Designing a nanobody against a YqcC family protein

The nanobody covers a patch of a YqcC family protein where a helix runs into a proline-containing loop. Nonpolar side chains line this surface, with an arginine on the helix and a glutamate on a second loop nearby. All structures and binding effects described here are computed estimates that no experiment has checked.

Target sequence: MRHREEIILQITDAIEGELRRLELWELHTPAPEALLSEQPFCFDTLTFTQWLQWIFLVRVRKTITNGLPLPTRSDIHPLAEHVFADLDFDSAALLKSIKRFDRAISQSPDDTGSP

Starting nanobody: QVQLVESGGGLVQAGGSLRLSCAASGRTSSIYAMGWFRQAQGKEREFVATIRLSDDTTYYTNSVKGRFTISRDDATNTVYLQMNSLKPEDTAIYYCAASTDKFMLFVWDLDNYDYWGQGTQVTVSS

The two are predicted to dock like this:
Amino acid sequence: MRHREEIILQITDAIEGELRRLELWELHTPAPEALLSEQPFCFDTLTFTQWLQWIFLVRVRKTITNGLPLPTRSDIHPLAEHVFADLDFDSAALLKSIKRFDRAISQSPDDTGSP
Amino acid sequence: QVQLVESGGGLVQAGGSLRLSCAASGRTSSIYAMGWFRQAQGKEREFVATIRLSDDTTYYTNSVKGRFTISRDDATNTVYLQMNSLKPEDTAIYYCAASTDKFMLFVWDLDNYDYWGQGTQVTVSS
Repeated sequence: MRHREEIILQITDAIEGELRRLELWELHTPAPEALLSEQPFCFDTLTFTQWLQWIFLVRVRKTITNGLPLPTRSDIHPLAEHVFADLDFDSAALLKSIKRFDRAISQSPDDTGSP
Repeated sequence: QVQLVESGGGLVQAGGSLRLSCAASGRTSSIYAMGWFRQAQGKEREFVATIRLSDDTTYYTNSVKGRFTISRDDATNTVYLQMNSLKPEDTAIYYCAASTDKFMLFVWDLDNYDYWGQGTQVTVSS
């Protein structure tokens, strides 16, 4: 496992930790149909924090453990800022971790593609 | 509807090359990415390569990096997979796939692809 991938996995752990601290981490998976939405971020079937837990974190971790290509660009932080502006919880650390993810994706020195 | 037609498969000796083609027809204006997956006998379909059509960004699974090149011809709605230094473990049915998801983060996820070709056999003899 490359050093950059280790950092990305640490960031996913930080995101999970913030979801748990904020009591947003769910114990029961959504209905299978909700996970198969054709809409971006499953916005018609999942909340954004459900998408983080049940889609995003699962896929990032699978990407790294299975040697699959990471995204070459990630702009999740602006969407998270917009979504969380309407919610009443202490989102600063979660937003910071999401921003760290976006930056780590964009800073690869390897042949992970270039915008 | 979109139709995808693969061609270019066949039998080749180890170390050889093949070029696969995938021609897209129908309502192709909604396609944001096209790629290749493969399925060896007894195994699950796996990601090989994808090209994002907006900016030509390319993605490869690790086992084909440096040997395979995905490219496209915008004028003919055709995507190519140039396969060099072929190995027996590259033997599989190769499927062309297309995605209408413009926000796709994980190009390797089969669930992101809405249209699939019939597949073309590639056999690499030792």

Residues are numbered sequentially along each chain, not by an antibody scheme. Every substitution is in the binder, and each variant is built on and compared with the best design so far, initially the starting nanobody.

1. In the binder's CDR3 loop, Phe103 rests on target Pro40, and Phe106 lies against target Arg59, Val60 and Pro71. What happens with Phe103Leu and Phe106Leu together? Result: Predicted affinity decreases sharply, and the starting design stays. The variant has no reliable placement on the target. Leucine may cover these surfaces less well than a flat ring, though either substitution could be responsible.

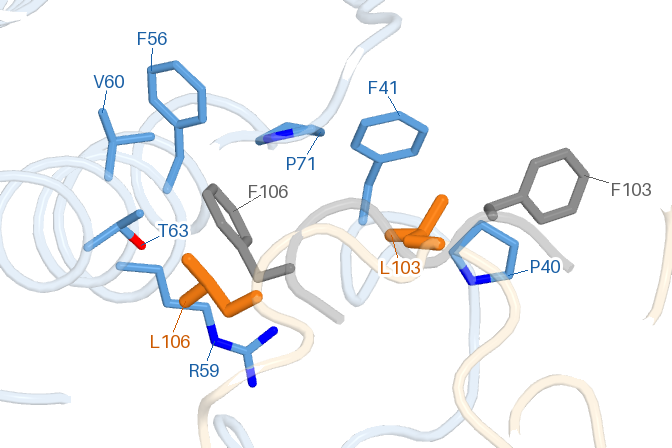
Phe103Leu and Phe106Leu, with old side chains in gray, new ones in orange, and target residues including Pro40, Arg59 and Pro71 in blue. Throughout, dashed lines are the polar contacts of just the one model drawn; the text counts only contacts that most of the models share.

2. Binder Phe106 and Asp109 both meet target Arg59, the first by packing and the second through a salt bridge. How does Phe106Val with Asp109Ser fare? Result: The modelled interface deteriorates severely, and the pair is dropped. No dependable complex emerges. Valine offers less surface and serine has no charge, so the hold on the helix plausibly suffers in two ways.

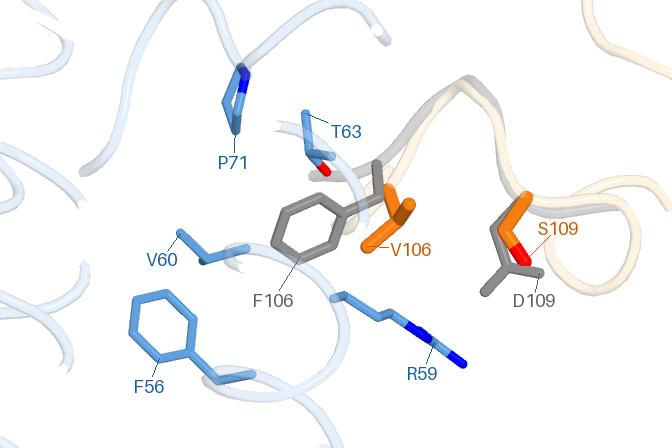
Phe106Val and Asp109Ser laid onto the earlier design's pose, near target Arg59, Val60 and Pro71.

3. Val107, also in CDR3, only grazes target Pro69. What does Val107Gly do? Result: There is a large decrease in predicted affinity, so valine stays. The binder's position becomes uncertain, which so faint a contact hardly explains. Glycine allows much more backbone freedom and may loosen the loop between binder Phe106 and Trp108.

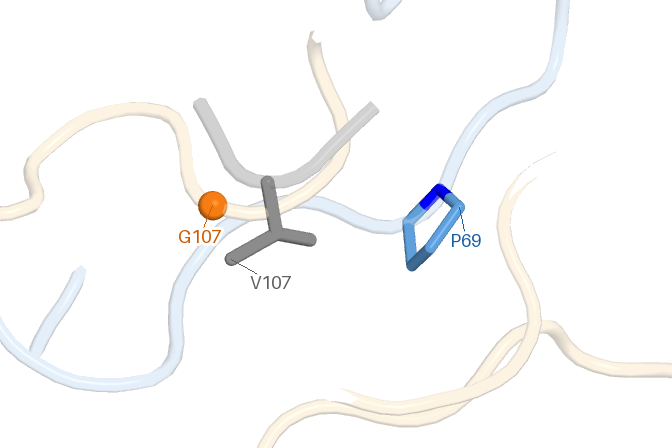
Val107Gly beside target Pro69.

4. In CDR2, binder Tyr59 lies against target Pro69 and Thr72 and hydrogen-bonds to the latter. What if Tyr59Glu accompanies Phe106Leu, which replaces the ring facing target Arg59, Val60 and Pro71? Result: Predicted affinity decreases steeply, and neither is kept. With no trustworthy pose, the cause stays open. Phe106Leu is now shared by two poor variants, which casts suspicion on it without isolating it.

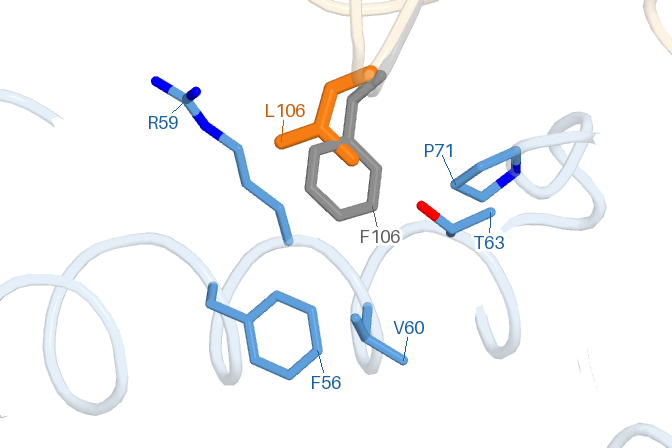
Phe106Leu superimposed on the earlier design's pose, among target Arg59, Val60 and Pro71.

5. Trp108 in CDR3 spreads across target Arg59, Lys62, Thr63 and Leu68, with a hydrogen bond to Thr63. What follows from Trp108Thr plus Tyr59Met, at the contact with target Pro69 and Thr72? Result: The modelled interface deteriorates greatly, and both are discarded. The binding arrangement is unresolved. Threonine probably cannot span the surface that tryptophan covers, although the methionine may contribute too.

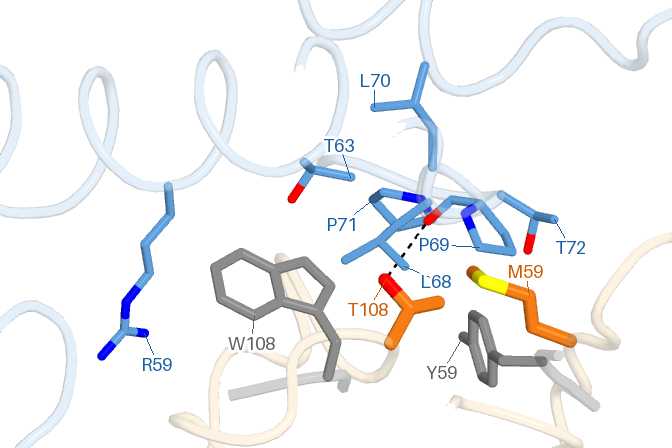
Trp108Thr and Tyr59Met with target Arg59, Thr63, Leu68, Pro69 and Thr72.

6. Suppose Phe106Trp alone changes the ring that meets target Arg59, Val60 and Pro71. How does this site respond to a larger aromatic group? Result: Predicted affinity decreases by a wide margin, and phenylalanine remains. The variant cannot be placed with confidence. Since both residues are aromatic, the site appears sensitive to size and shape.

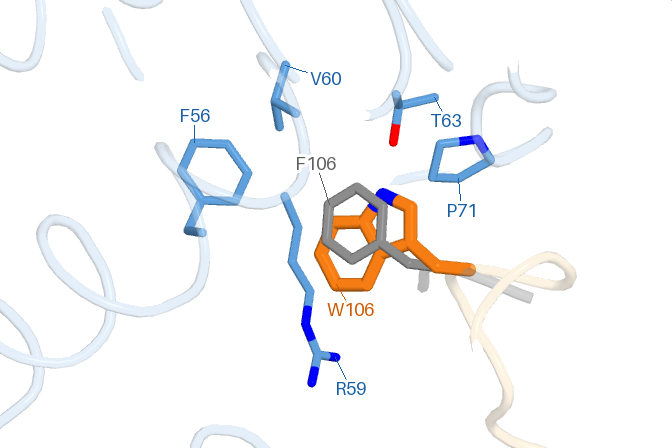
Phe106Trp amid target Phe56, Arg59, Val60 and Pro71.

7. Leu105 in CDR3 touches target Trp51 and Pro71, while binder Phe103 touches target Pro40. What comes of exchanging them through Phe103Leu and Leu105Phe? Result: The modelled interface deteriorates badly, leaving the starting design in place. No clear pose is found. A rigid ring may fit poorly at position 105, or the ring at 103 may be missed.

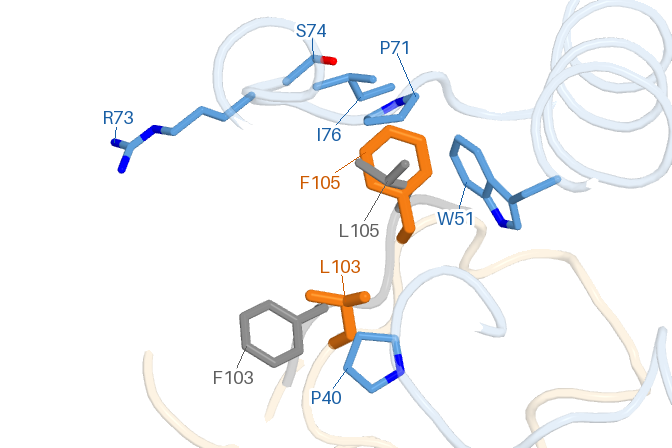
Leu105Phe and Phe103Leu near target Pro40, Trp51, Pro71 and Ile76.

8. Leu105Met alters the side chain against target Trp51 and Pro71, and Asp109Glu lengthens the acid paired with target Arg59. What is their joint effect? Result: Predicted affinity increases, making this the best design so far. Met105 contacts target Pro71 and Ile76, while Glu109 keeps the salt bridge and also packs against Arg59. Longer, flexible side chains probably reach these partners more comfortably, but the credit cannot be divided between them.

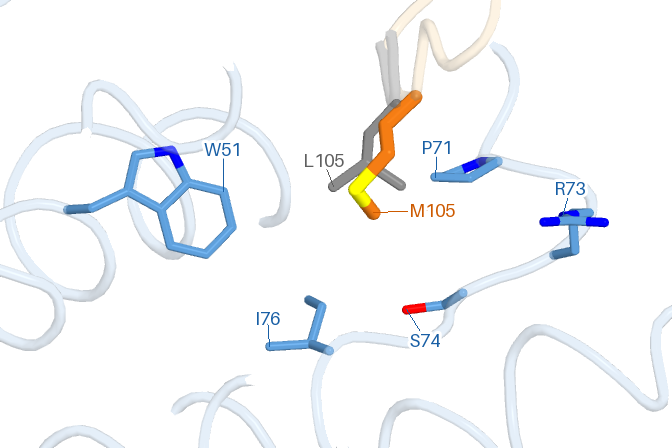
Leu105Met with target Trp51, Pro71 and Ile76.

9. With Met105 and Glu109 carried forward, consider Tyr59Trp, facing target Pro69 and Thr72, together with Phe106Trp, facing target Arg59, Val60 and Pro71. What do the two tryptophans do? Result: The modelled interface deteriorates sharply, and neither is adopted. Both keep their packing partners, but position 59 loses its hydrogen bond to target Thr72, as does binder Arg52. Binder Glu109 also loses its packing and salt bridge with target Arg59. The added bulk seems to disturb neighbouring interactions.

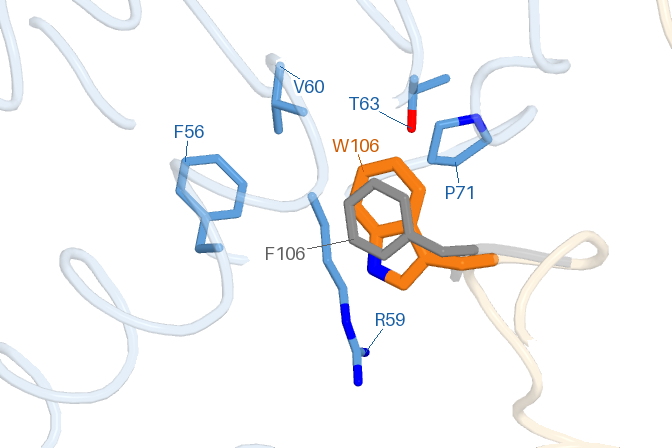
Phe106Trp beside target Arg59, Val60, Thr63 and Pro71.

10. Binder Val107 still just brushes target Pro69. How does Val107Gly behave now that Met105 and Glu109 are present? Result: Predicted affinity again decreases greatly, and valine is retained. Once more the complex is poorly defined. The same outcome in two backgrounds supports the idea that this residue helps shape the loop.

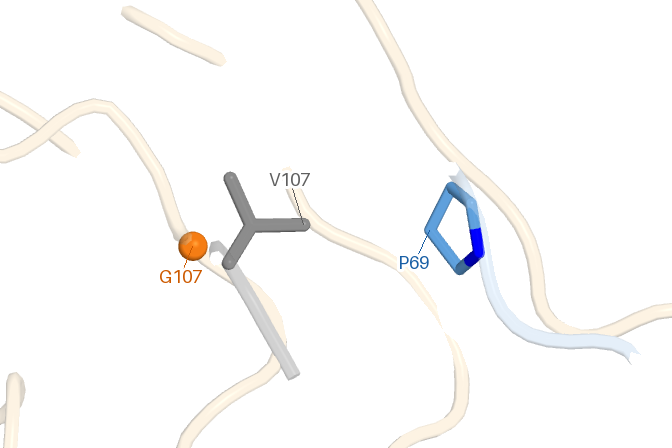
Val107Gly overlaid on the earlier design's pose, next to target Pro69.

11. Further along CDR3, Asp111 makes marginal contact with target Leu36, and Asn112 has no consistent target partner. What should we expect from Asp111Ser with Asn112Leu? Result: The modelled interface improves, and both join the best design so far. Ser111 only skims target Arg59, and Leu112 finds no lasting contact, but binder Asp114 no longer sits close to the like-charged target Glu38. Reduced repulsion may explain the gain, though neither substitution is tested alone.

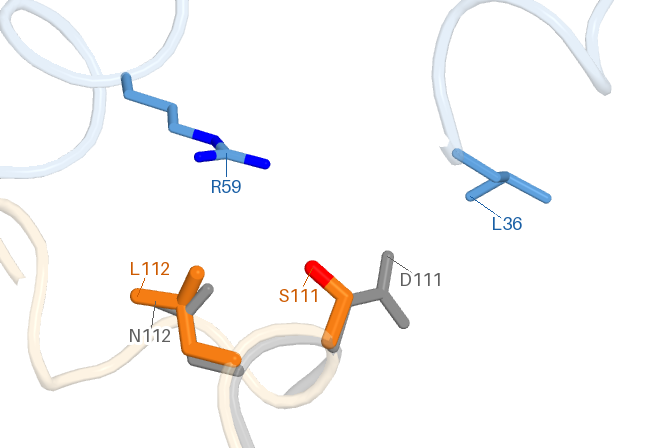
Asp111Ser and Asn112Leu with target Leu36 and Arg59.

12. Thr100 in CDR3 makes no regular contact with the target, and binder Val107 lightly touches target Pro69. Where do Thr100Arg and Val107Pro lead? Result: Predicted affinity decreases heavily, and the pair is set aside. Arg100 forms a salt bridge with target Glu38, binder Asn62 hydrogen-bonds to the backbone of target Gly67, and binder Met105 reaches target Phe56. However, binder Tyr59 loses its hydrogen bond to target Thr72, and binder Phe106 leaves target Pro71. Proline's constrained backbone may distort the loop, but the arginine cannot be ruled out.

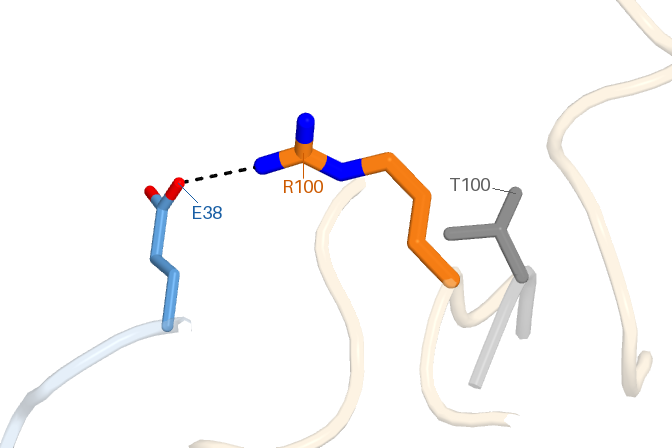
Thr100Arg and target Glu38.

13. Phe106Asp puts an acid where the ring meets target Arg59, Val60 and Pro71. How does a negative charge fare here? Result: The modelled interface deteriorates drastically, so Phe106 stays. No convincing pose remains. Although aspartate could in principle pair with the arginine, it probably sacrifices nonpolar packing and is costly to bury beside valine and proline.

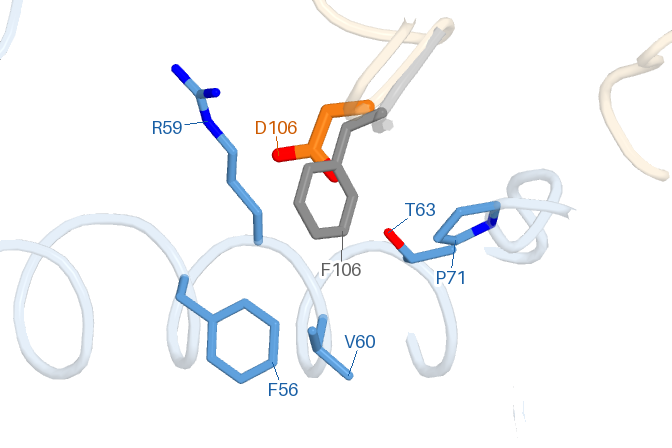
Phe106Asp placed onto the earlier design's pose, near target Arg59, Val60 and Pro71.

14. Binder Tyr59 covers target Pro69 and hydrogen-bonds to target Thr72. What does Tyr59Asn do by itself? Result: Predicted affinity decreases, and tyrosine is kept. Asn59 still touches Pro69 but no longer engages Thr72. Binder Asn62 gains a hydrogen bond to the backbone of target Gly67, and binder Val107 settles against Pro69. These gains evidently fall short, perhaps because a polar amide sits poorly against the proline.

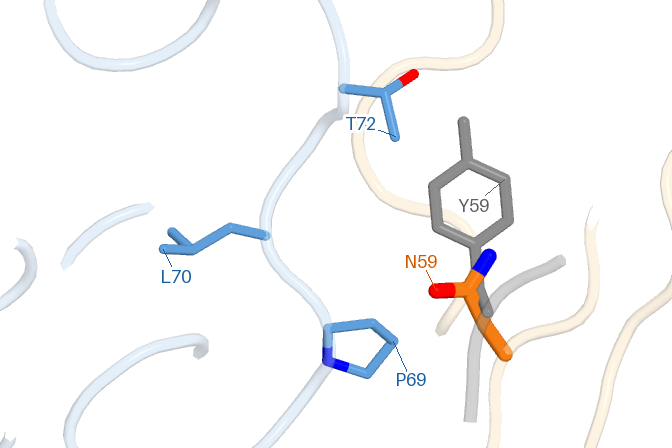
Tyr59Asn alongside target Pro69, Leu70 and Thr72.

15. Asp101 in CDR3 has no stable partner on the target. What happens when Asp101Arg reverses its charge? Result: Predicted affinity increases, and this variant becomes the best design so far. Arg101 lies against target Glu38 and forms a salt bridge with it. Binder Thr61 also gains a hydrogen bond to the backbone of target Gly67, and binder Met105 adds contacts with target Trp51 and Phe56. Complementing the target's acid likely helps, and may seat the whole loop better.

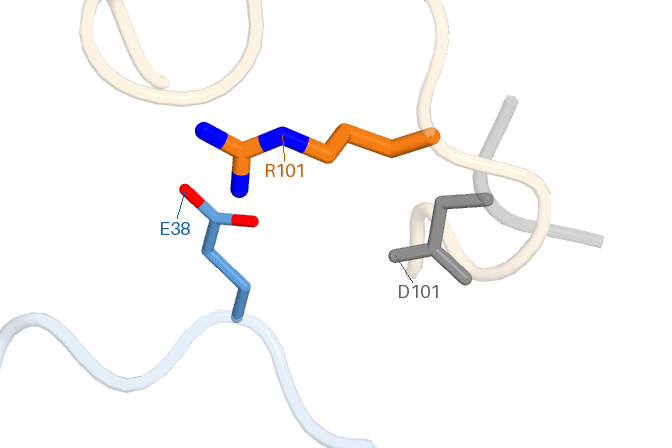
Asp101Arg and target Glu38.

16. With Arg101 in place, Tyr59Gly removes the side chain that meets target Pro69 and Thr72. How does the design respond? Result: Predicted affinity is about the same, and the substitution is not carried forward. Gly59 scarcely reaches Pro69, the Thr72 contacts disappear, and binder Thr61 loses its hydrogen bond to target Gly67. The contacts do not explain why glycine is tolerated when asparagine is not, although the two are tried in different backgrounds.

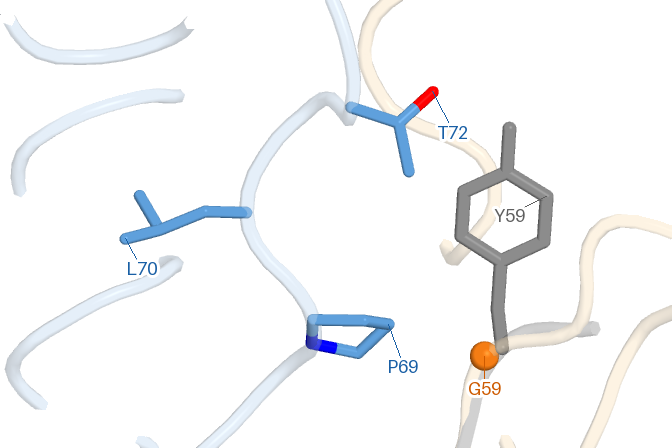
Tyr59Gly near target Pro69, Leu70 and Thr72.

17. Ile31 in CDR1 has no persistent contact with the target. What effect does Ile31Leu have? Result: The modelled interface is essentially unchanged, and isoleucine stays. Leu31 likewise finds no regular partner, so the exchange of similar side chains probably matters little at this position.

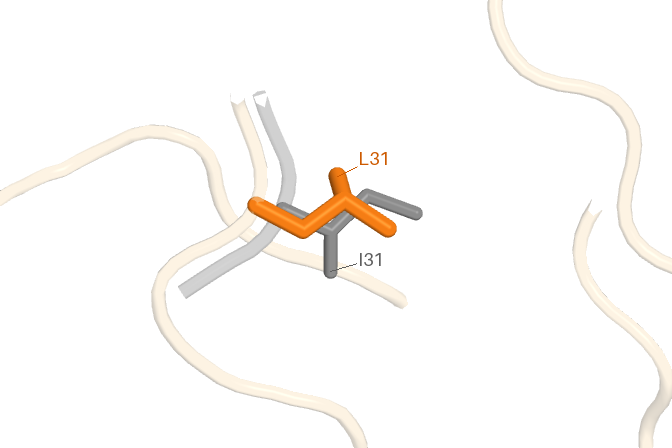
Ile31Leu, with no target residue close enough to be drawn.

The best design overall is variant 15, which carries Asp101Arg, Leu105Met, Asp109Glu, Asp111Ser and Asn112Leu. Its predicted affinity is far higher than that of the starting nanobody, and its interface is modelled with confidence.

Final nanobody: QVQLVESGGGLVQAGGSLRLSCAASGRTSSIYAMGWFRQAQGKEREFVATIRLSDDTTYYTNSVKGRFTISRDDATNTVYLQMNSLKPEDTAIYYCAASTRKFMMFVWELSLYDYWGQGTQVTVSS

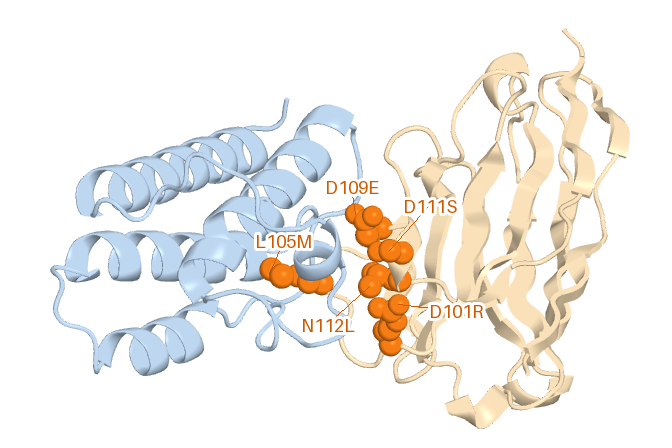
The whole final complex, with the target in pale blue, the binder in pale orange, and side chains that differ from the start as orange spheres.

What, then, does this target want from a binder? The predictions favor a nonpolar CDR3 core with closely fitted shapes. Phenylalanine at 106 suits target Arg59, Val60 and Pro71, where both tryptophan and aspartate fare much worse. Methionine at 105 reaches target Trp51, Phe56, Pro71, Ile76 and Phe101 in the final model. Binder Trp108 covers the helix, and binder Phe103 meets target Pro40 and Phe41. Both seem worth keeping, though they are only replaced in combination with other substitutions. Valine is favored at 107, probably for its effect on loop shape.

Around this core, the predictions favor complementary charges: arginine at binder position 101 for target Glu38, and glutamate at 109, introduced together with Met105, for target Arg59. The Ser111 and Leu112 pair is also favored, possibly because it eases repulsion near target Glu38. Framework residues Phe47, Thr61 and Asn62 meet the target loop from Gly67 to Pro69, while binder Tyr59 appears dispensable in the final design despite its contacts.

The models argue against changing the ring at 106, putting glycine or possibly proline at 107, placing asparagine at binder position 59, and leaving acids near target Glu38. A new salt bridge appears most useful when the core packing survives alongside it.